Antibody recognition of a DUF3006 domain-containing protein

The target was a DUF3006 domain-containing protein from a Clostridiales bacterium.

Target sequence: MIDRFLSYSLRWACPIKLVYLQDGQMKTGNITVVSLGEDSFEYTTARKKTPQTMQVADVLAASYARGDDGDTLKKERQAQEKETDEG

Starting antibody Fv, numbered sequentially along each chain: VH: EVQLVESGGGLVQPGGSLRLSCAASGFTISSYPMHWVRQAPGKGLEWVASIILRSGSTSYADSVKGRFTISADTSKNTAYLQMNSLRAEDTAVYYCARGKEYEPGTRPGSYVPVIAYWGQGTLVTVSS VL: DIQMTQSPSSLSASVGDRVTITCRASQSISYYLAWYQQKPGKAPKLLIYSASNLQSGVPSRFSGSRSGTDFTLTISSLQPEDFATYYCQQLATRRLTFGQGTKVEIK

Folding the sequences together gives this model.
Amino acid sequence: MIDRFLSYSLRWACPIKLVYLQDGQMKTGNITVVSLGEDSFEYTTARKKTPQTMQVADVLAASYARGDDGDTLKKERQAQEKETDEG
Amino acid sequence: EVQLVESGGGLVQPGGSLRLSCAASGFTISSYPMHWVRQAPGKGLEWVASIILRSGSTSYADSVKGRFTISADTSKNTAYLQMNSLRAEDTAVYYCARGKEYEPGTRPGSYVPVIAYWGQGTLVTVSS
Amino acid sequence: DIQMTQSPSSLSASVGDRVTITCRASQSISYYLAWYQQKPGKAPKLLIYSASNLQSGVPSRFSGSRSGTDFTLTISSLQPEDFATYYCQQLATRRLTFGQGTKVEIK
């Protein structure tokens, strides 16, 4: 589940909302993924453009950012399928 | 049918400029990551640049950063590569490419910028 | 940038042979890897994405696998139309790097 949001952020270069642990405390914020690894990922924020690293294990939840419908490719694929059927 | 048609290649002197065009059909370019990938004669594939119109993000290979600019015109459904300060090592076939569509039931990796559709390529020759 | 080291650079094989091509990533990229086939004078064609998923229309004799940062493309029984150059590509960043390529030639 969290992998989906990390990949989405990488693909679109867009922010996602994370709930995560930092120094044992729960925090929430928008991040944009720049690199994905097995156990960790690099990200930027609106305030800090230099890449930072977070462990995937420290991410408690992920969601789309405010105003993001989350599935632009699904909408386009559905429209393409309708065009094919009608043609 | 997804189609990508490159144009604007040709012979140019070192230090010169060219603008490549990629006319897209069968999809809206703002809905997919768009890429330029080049291949020098007899050599391998080298990614050059990408644009994600949805976010306004652009990315460049270090070999072209500062000299090349990727852009798009959504009203013409066309992507562009402006190439300035051209060098002999920029000689290559330049491909326009589109990211893969999401496939239902696949792993989230289908959201990453994988390239699924390629144009025929346009040749750029940089020579005195 | 993530370096992709592909091997071998070329190989010779006969129709019906099992062929294995390897890519190694310079850092962890999880399963974010694609394989492409390119025939002379043609654009590349996507074969495999996410390390092991076959693209639509690709024959089942092609398969992909992963062990850590090592990725393998296998052709279980080489066919005449499979003589081509193969490339891997990392998908773990937006700065897409390719392996150097592997040319598969008729023996």

Every structure and binding outcome here came from prediction, not measurement.

The first trial combined heavy-chain P108R with light-chain S28E. The proline had rested against target Asp3, and the serine had hydrogen-bonded to the backbone of target Glu38. The pair was computed to be roughly neutral, leaving the starting design as the running best. The arginine found no lasting partner, while the glutamate lay against Glu38 despite their like charges, suggesting that both original contacts were dispensable.

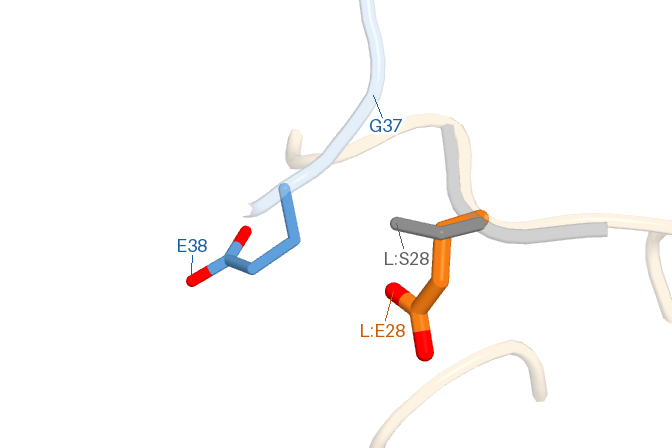
Light-chain S28E beside target Gly37 and Glu38, with the old side chain gray, the new one orange and the target blue. Dashes in these pictures mark polar contacts in a single prediction; the discussion ignores those that don't recur across predictions.

Heavy-chain G99Y and light-chain A92M replaced a glycine that grazed target Arg11 and an alanine that shared a backbone hydrogen bond with target Leu36. They were computed to be strongly unfavorable. The antibody could no longer be placed reliably, perhaps because one or both sites lacked room for a large side chain.

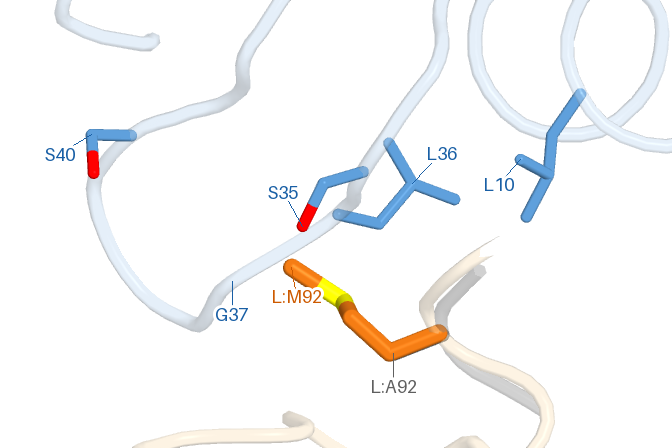
Light-chain A92M, overlaid on the earlier pose, near target Leu10, Ser35 and Leu36.

Next came heavy-chain Y102R and light-chain Y32K. The first tyrosine had only brushed target Arg77, whereas the second hydrogen-bonded to target Ser7 and lay against Leu36. This trial was computed to be highly unfavorable and gave no dependable complex. A flexible, charged lysine may have been a poor substitute for a ring beside leucine.

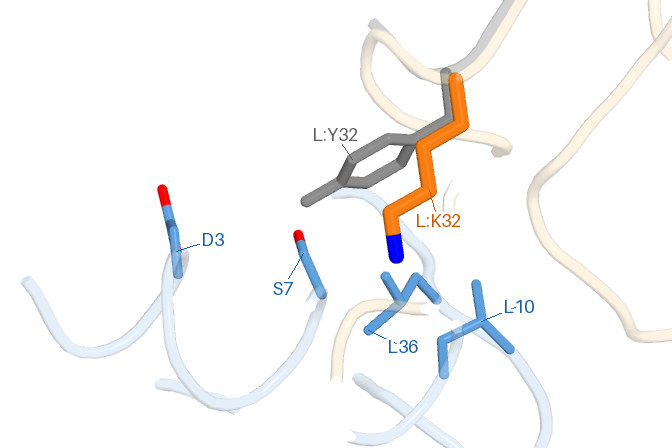
Light-chain Y32K, overlaid on the earlier pose, near target Ser7 and Leu36.

Heavy-chain S55L was paired with light-chain R94F. The serine had hydrogen-bonded to the target backbone at Trp12, and the arginine at Leu10 and Val33, while also contacting Leu10 and Ala13. The replacements were computed to be very unfavorable, and the binding mode became uncertain. Neither new side chain could form such hydrogen bonds, a plausible cause.

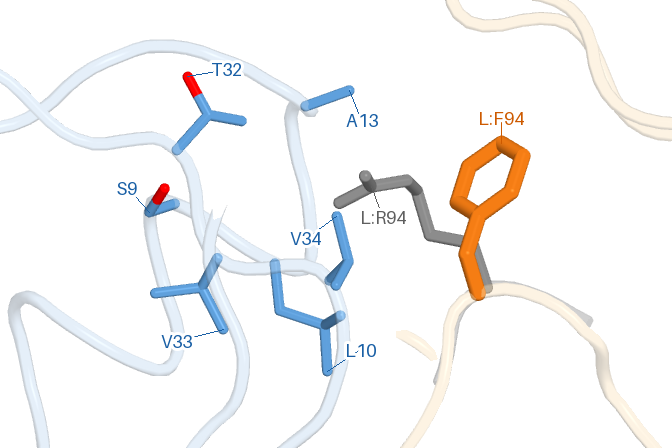
Light-chain R94F, overlaid on the earlier pose, among target Leu10, Ala13 and Val33.

Heavy-chain G99R and light-chain T93Y enlarged the glycine near target Arg11 and a threonine resting on target Ser35. Together they were computed to be strongly unfavorable, with no reliable placement. Crowding at either site, or repulsion between the new arginine and Arg11, could have been responsible.

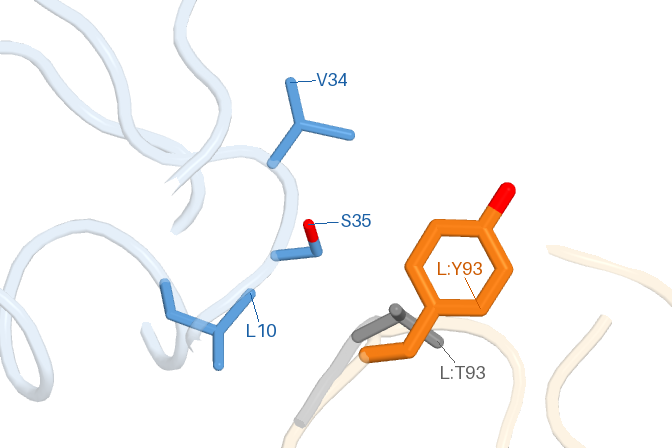
Light-chain T93Y near target Leu10, Val34 and Ser35.

Light-chain Q27N/R94Y changed a glutamine at the edge of target Ser35 and the arginine that held the target backbone. The result was computed to be markedly unfavorable, and no trustworthy complex emerged. A tyrosine hydroxyl probably could not reproduce the spread of hydrogen-bond donors on arginine.

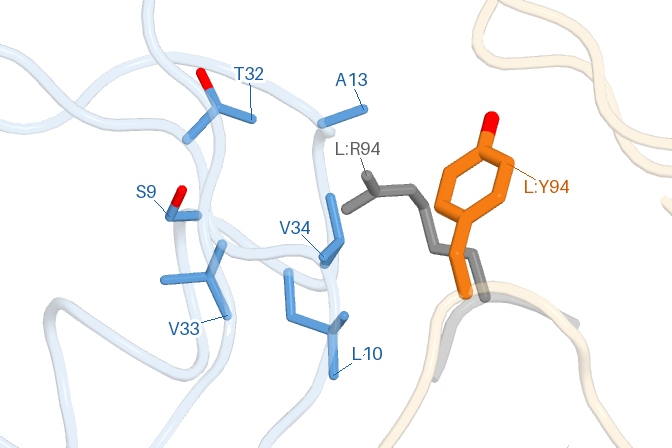
Light-chain R94Y, overlaid on the earlier pose, among target Leu10, Ala13 and Val33.

Heavy-chain S31N and light-chain T93V altered a serine that skimmed target Trp12 and Glu76 and the threonine on target Ser35. This combination was computed to be unfavorable. Both new residues kept their predecessors' contacts, which therefore offered no explanation.

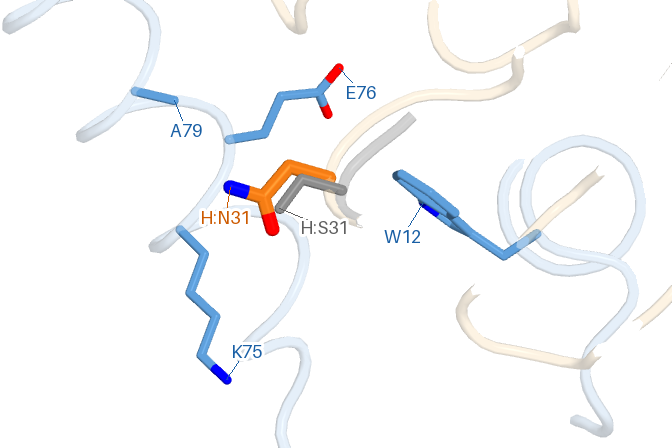
Heavy-chain S31N near target Trp12 and Glu76.

Heavy-chain R54K accompanied light-chain R94S, another replacement of the backbone-binding arginine. Heavy-chain Arg54 had hydrogen-bonded to target Tyr8, leaned on Trp12 and formed a salt bridge with Asp68. The pair was computed to be strongly unfavorable, leaving the pose unresolved. Every replacement of light-chain Arg94 had now ended this way, implicating that side chain, although it was never changed alone.

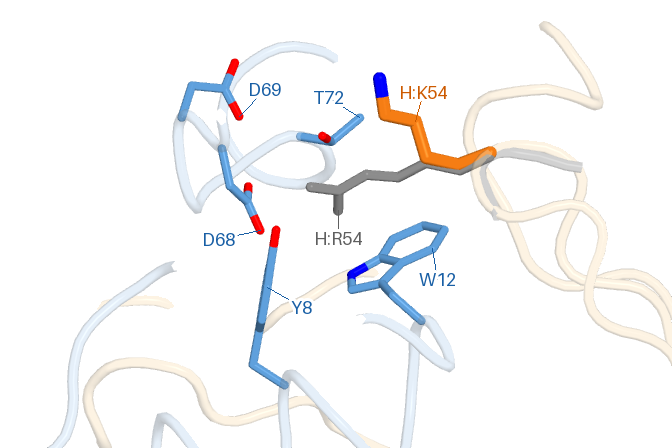
Heavy-chain R54K, overlaid on the earlier pose, near target Tyr8, Trp12 and Asp68.

Heavy-chain G99T/P113G changed two CDR-H3 residues in marginal contact with target Arg11. It was computed to be favorable and became the running best. The threonine still only grazed Arg11, and the new glycine had no persistent contact. Heavy-chain Val112 now settled against Arg11, heavy-chain Pro33 and Lys100 lost their contacts with it, and light-chain Ser30 gained packing against target Glu38. The benefit may have been indirect, since moving glycine and removing proline would change the shapes available to the loop.

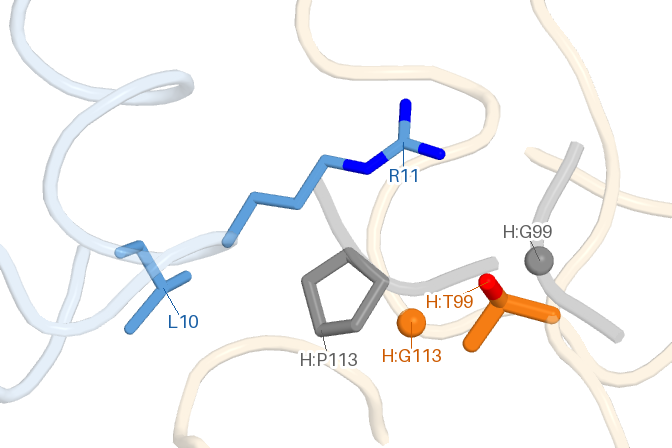
Heavy-chain G99T/P113G near target Leu10 and Arg11.

On this background, heavy-chain G109E and light-chain Y32F replaced a glycine that brushed target Ser7 and the tyrosine against target Leu36. They were computed to be unfavorable. The glutamate reached target Arg4 and the phenylalanine retained Leu36, but heavy-chain Pro108 shifted from Arg4 to target Leu73, and light-chain Ser30 lost its packing. Either the loop adjustment or the missing hydroxyl could have carried the cost.

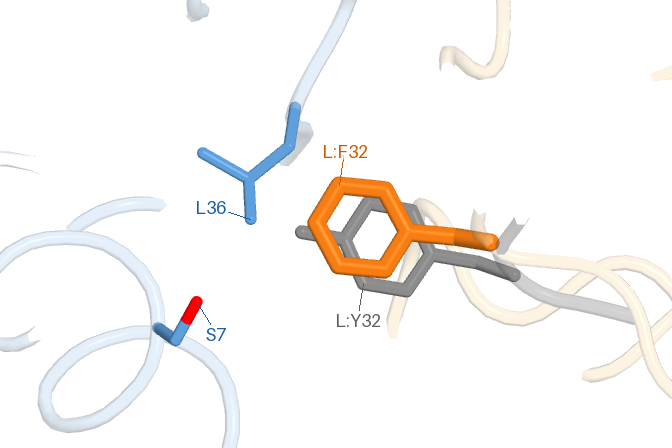
Light-chain Y32F beside target Ser7 and Leu36.

Heavy-chain Y32T/Y111R removed two rings, the first lying against target Glu76 and the second against target Arg11 and Leu73. The exchange was computed to be about neutral and was not kept. The threonine only skimmed target Arg11 and Trp12, while the arginine formed a salt bridge with Glu76 close to the like-charged Arg11. Gains and losses may have cancelled.

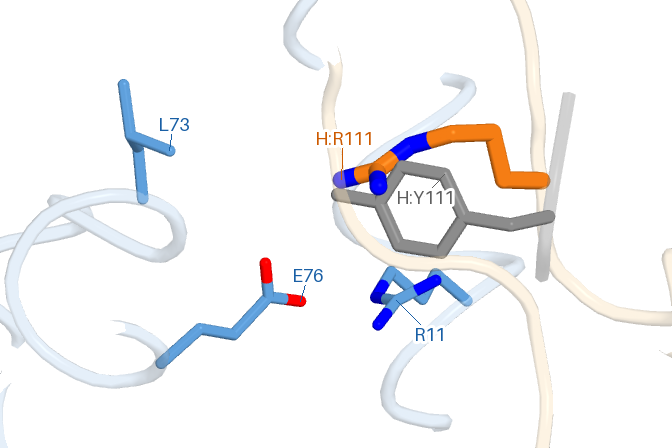
Heavy-chain Y111R among target Arg11, Leu73 and Glu76.

In heavy-chain R54F/V112Q, the outgoing arginine had engaged target Tyr8, Trp12, Asp68 and Thr72, and the valine had contacted target Arg11. The trial was computed to be essentially neutral, so the running best stood. The phenylalanine lay against target Trp12, Cys14 and Thr72, and the glutamine against target Leu10 and Arg11. New packing apparently offset the lost salt bridge and hydrogen bonds.

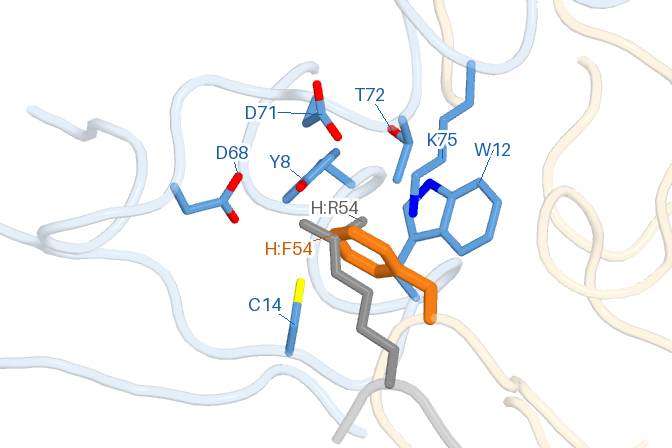
Heavy-chain R54F among target Tyr8, Trp12, Cys14, Asp68 and Thr72.

Heavy-chain P104N was then tried with light-chain T93Y, replacing a proline that grazed target Gln80 and the threonine on target Ser35. These replacements were computed to be highly unfavorable. The asparagine held no steady contact, and the tyrosine covered target Val34 and Ser35. Neighboring light-chain Arg94 lost its hydrogen bond to the target backbone at Ser9 and its packing against Leu10, suggesting that the bulky ring had disturbed it.

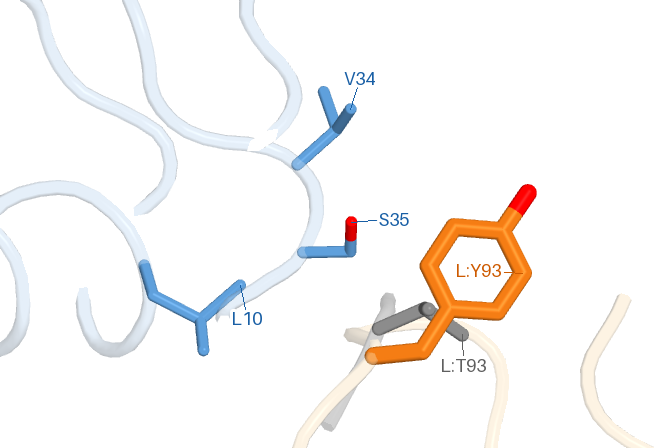
Light-chain T93Y beside target Leu10, Val34 and Ser35.

Heavy-chain S31T/G109K involved light contacts, the serine's with target Trp12 and Glu76 and the glycine's with target Ser7. It was computed to be unfavorable. The threonine additionally brushed target Ala79, and the lysine just reached target Asp3. Heavy-chain contacts around target Arg11 were reshuffled, with gains and losses that pointed to no clear cause.

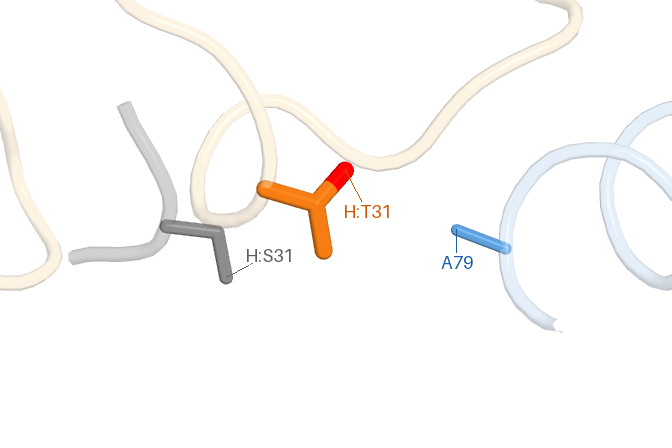
Heavy-chain S31T near target Ala79.

Heavy-chain P104Q/P108D replaced one proline near target Gln80 and another resting on target Arg4. The change was computed to be strongly unfavorable, and no reliable complex was obtained. Losing both prolines may have loosened CDR-H3, or the aspartate may have been repelled by target Asp3.

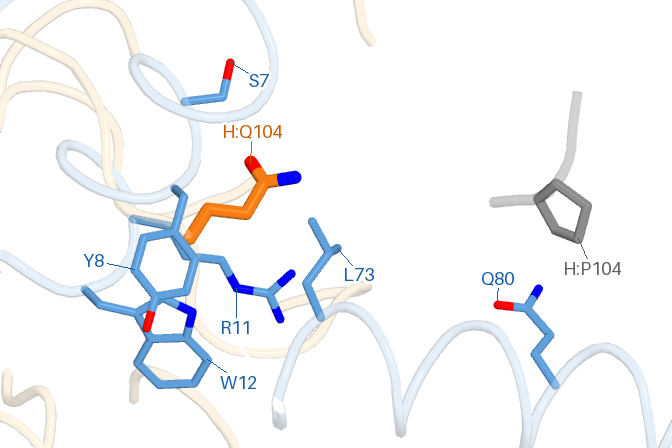
Heavy-chain P104Q, overlaid on the earlier pose, with target Arg11, Leu73 and Gln80.

Heavy-chain S57N/R107G replaced a serine that scarcely reached target Ala13 and an arginine salt-bridged to target Asp3. This pair was computed to be favorable and became the running best. The asparagine packed against Ala13, while the glycine made no lasting contact. Heavy-chain Pro33 regained target Arg11, and heavy-chain Tyr111 gained a backbone hydrogen bond to it and packing against target Ser7. Heavy-chain Val112 released Arg11, and heavy-chain Tyr102 released target Arg77 and Gln80. A closer fit from Ser7 to Ala13 may have outweighed the lost salt bridge, though neither replacement was tested alone.

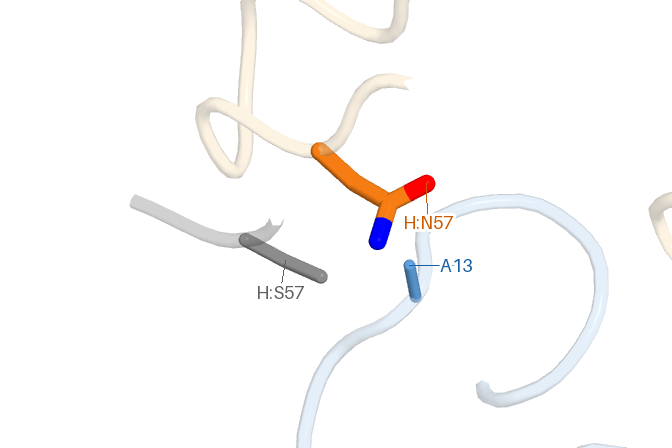
Heavy-chain S57N beside target Ala13.

The best design overall carried heavy-chain S57N/G99T/R107G/P113G and an unchanged light chain. It was computed to be favorable relative to the start, with moderate confidence in the predicted interface.

Final sequence: VH: EVQLVESGGGLVQPGGSLRLSCAASGFTISSYPMHWVRQAPGKGLEWVASIILRSGNTSYADSVKGRFTISADTSKNTAYLQMNSLRAEDTAVYYCARTKEYEPGTGPGSYVGVIAYWGQGTLVTVSS VL: DIQMTQSPSSLSASVGDRVTITCRASQSISYYLAWYQQKPGKAPKLLIYSASNLQSGVPSRFSGSRSGTDFTLTISSLQPEDFATYYCQQLATRRLTFGQGTKVEIK

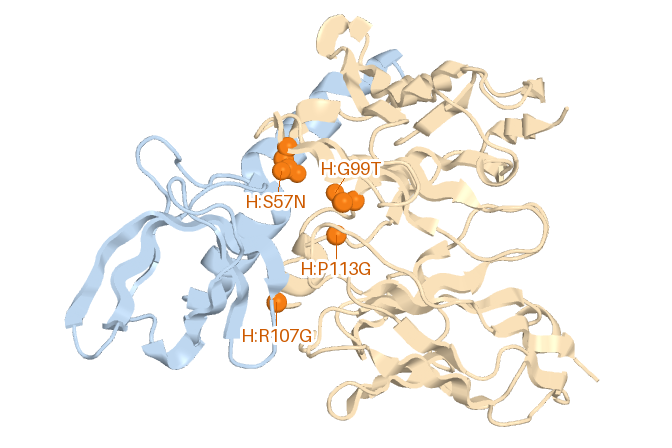
The final complex, with the target pale blue, the antibody pale orange and the replaced side chains as orange spheres.

The predictions favored a binder that surrounded the target stretch from Ser7 to Ala13. In the final model, heavy-chain Pro33, Ile52, Tyr111 and Val112 supplied nonpolar packing there, heavy-chain Asn57 met Ala13, and heavy-chain Ser55 and Thr99 hydrogen-bonded to the Trp12 backbone and to Arg11, respectively. Heavy-chain positions 54 and 111 accepted either arginine or an aromatic ring.

The light chain appeared less permissive. The predictions favored light-chain Arg94 to hydrogen-bond to the target backbone, small light-chain Ala92 and Thr93 along target Ser35 and Leu36, and light-chain Tyr32 between target Ser7 and Leu36. With the caution that all replacements came in pairs, they argued against losing that arginine or tyrosine, adding bulk at light-chain positions 92 and 93, placing a large residue at heavy-chain position 99 or a charged one at 109, and removing heavy-chain Pro104.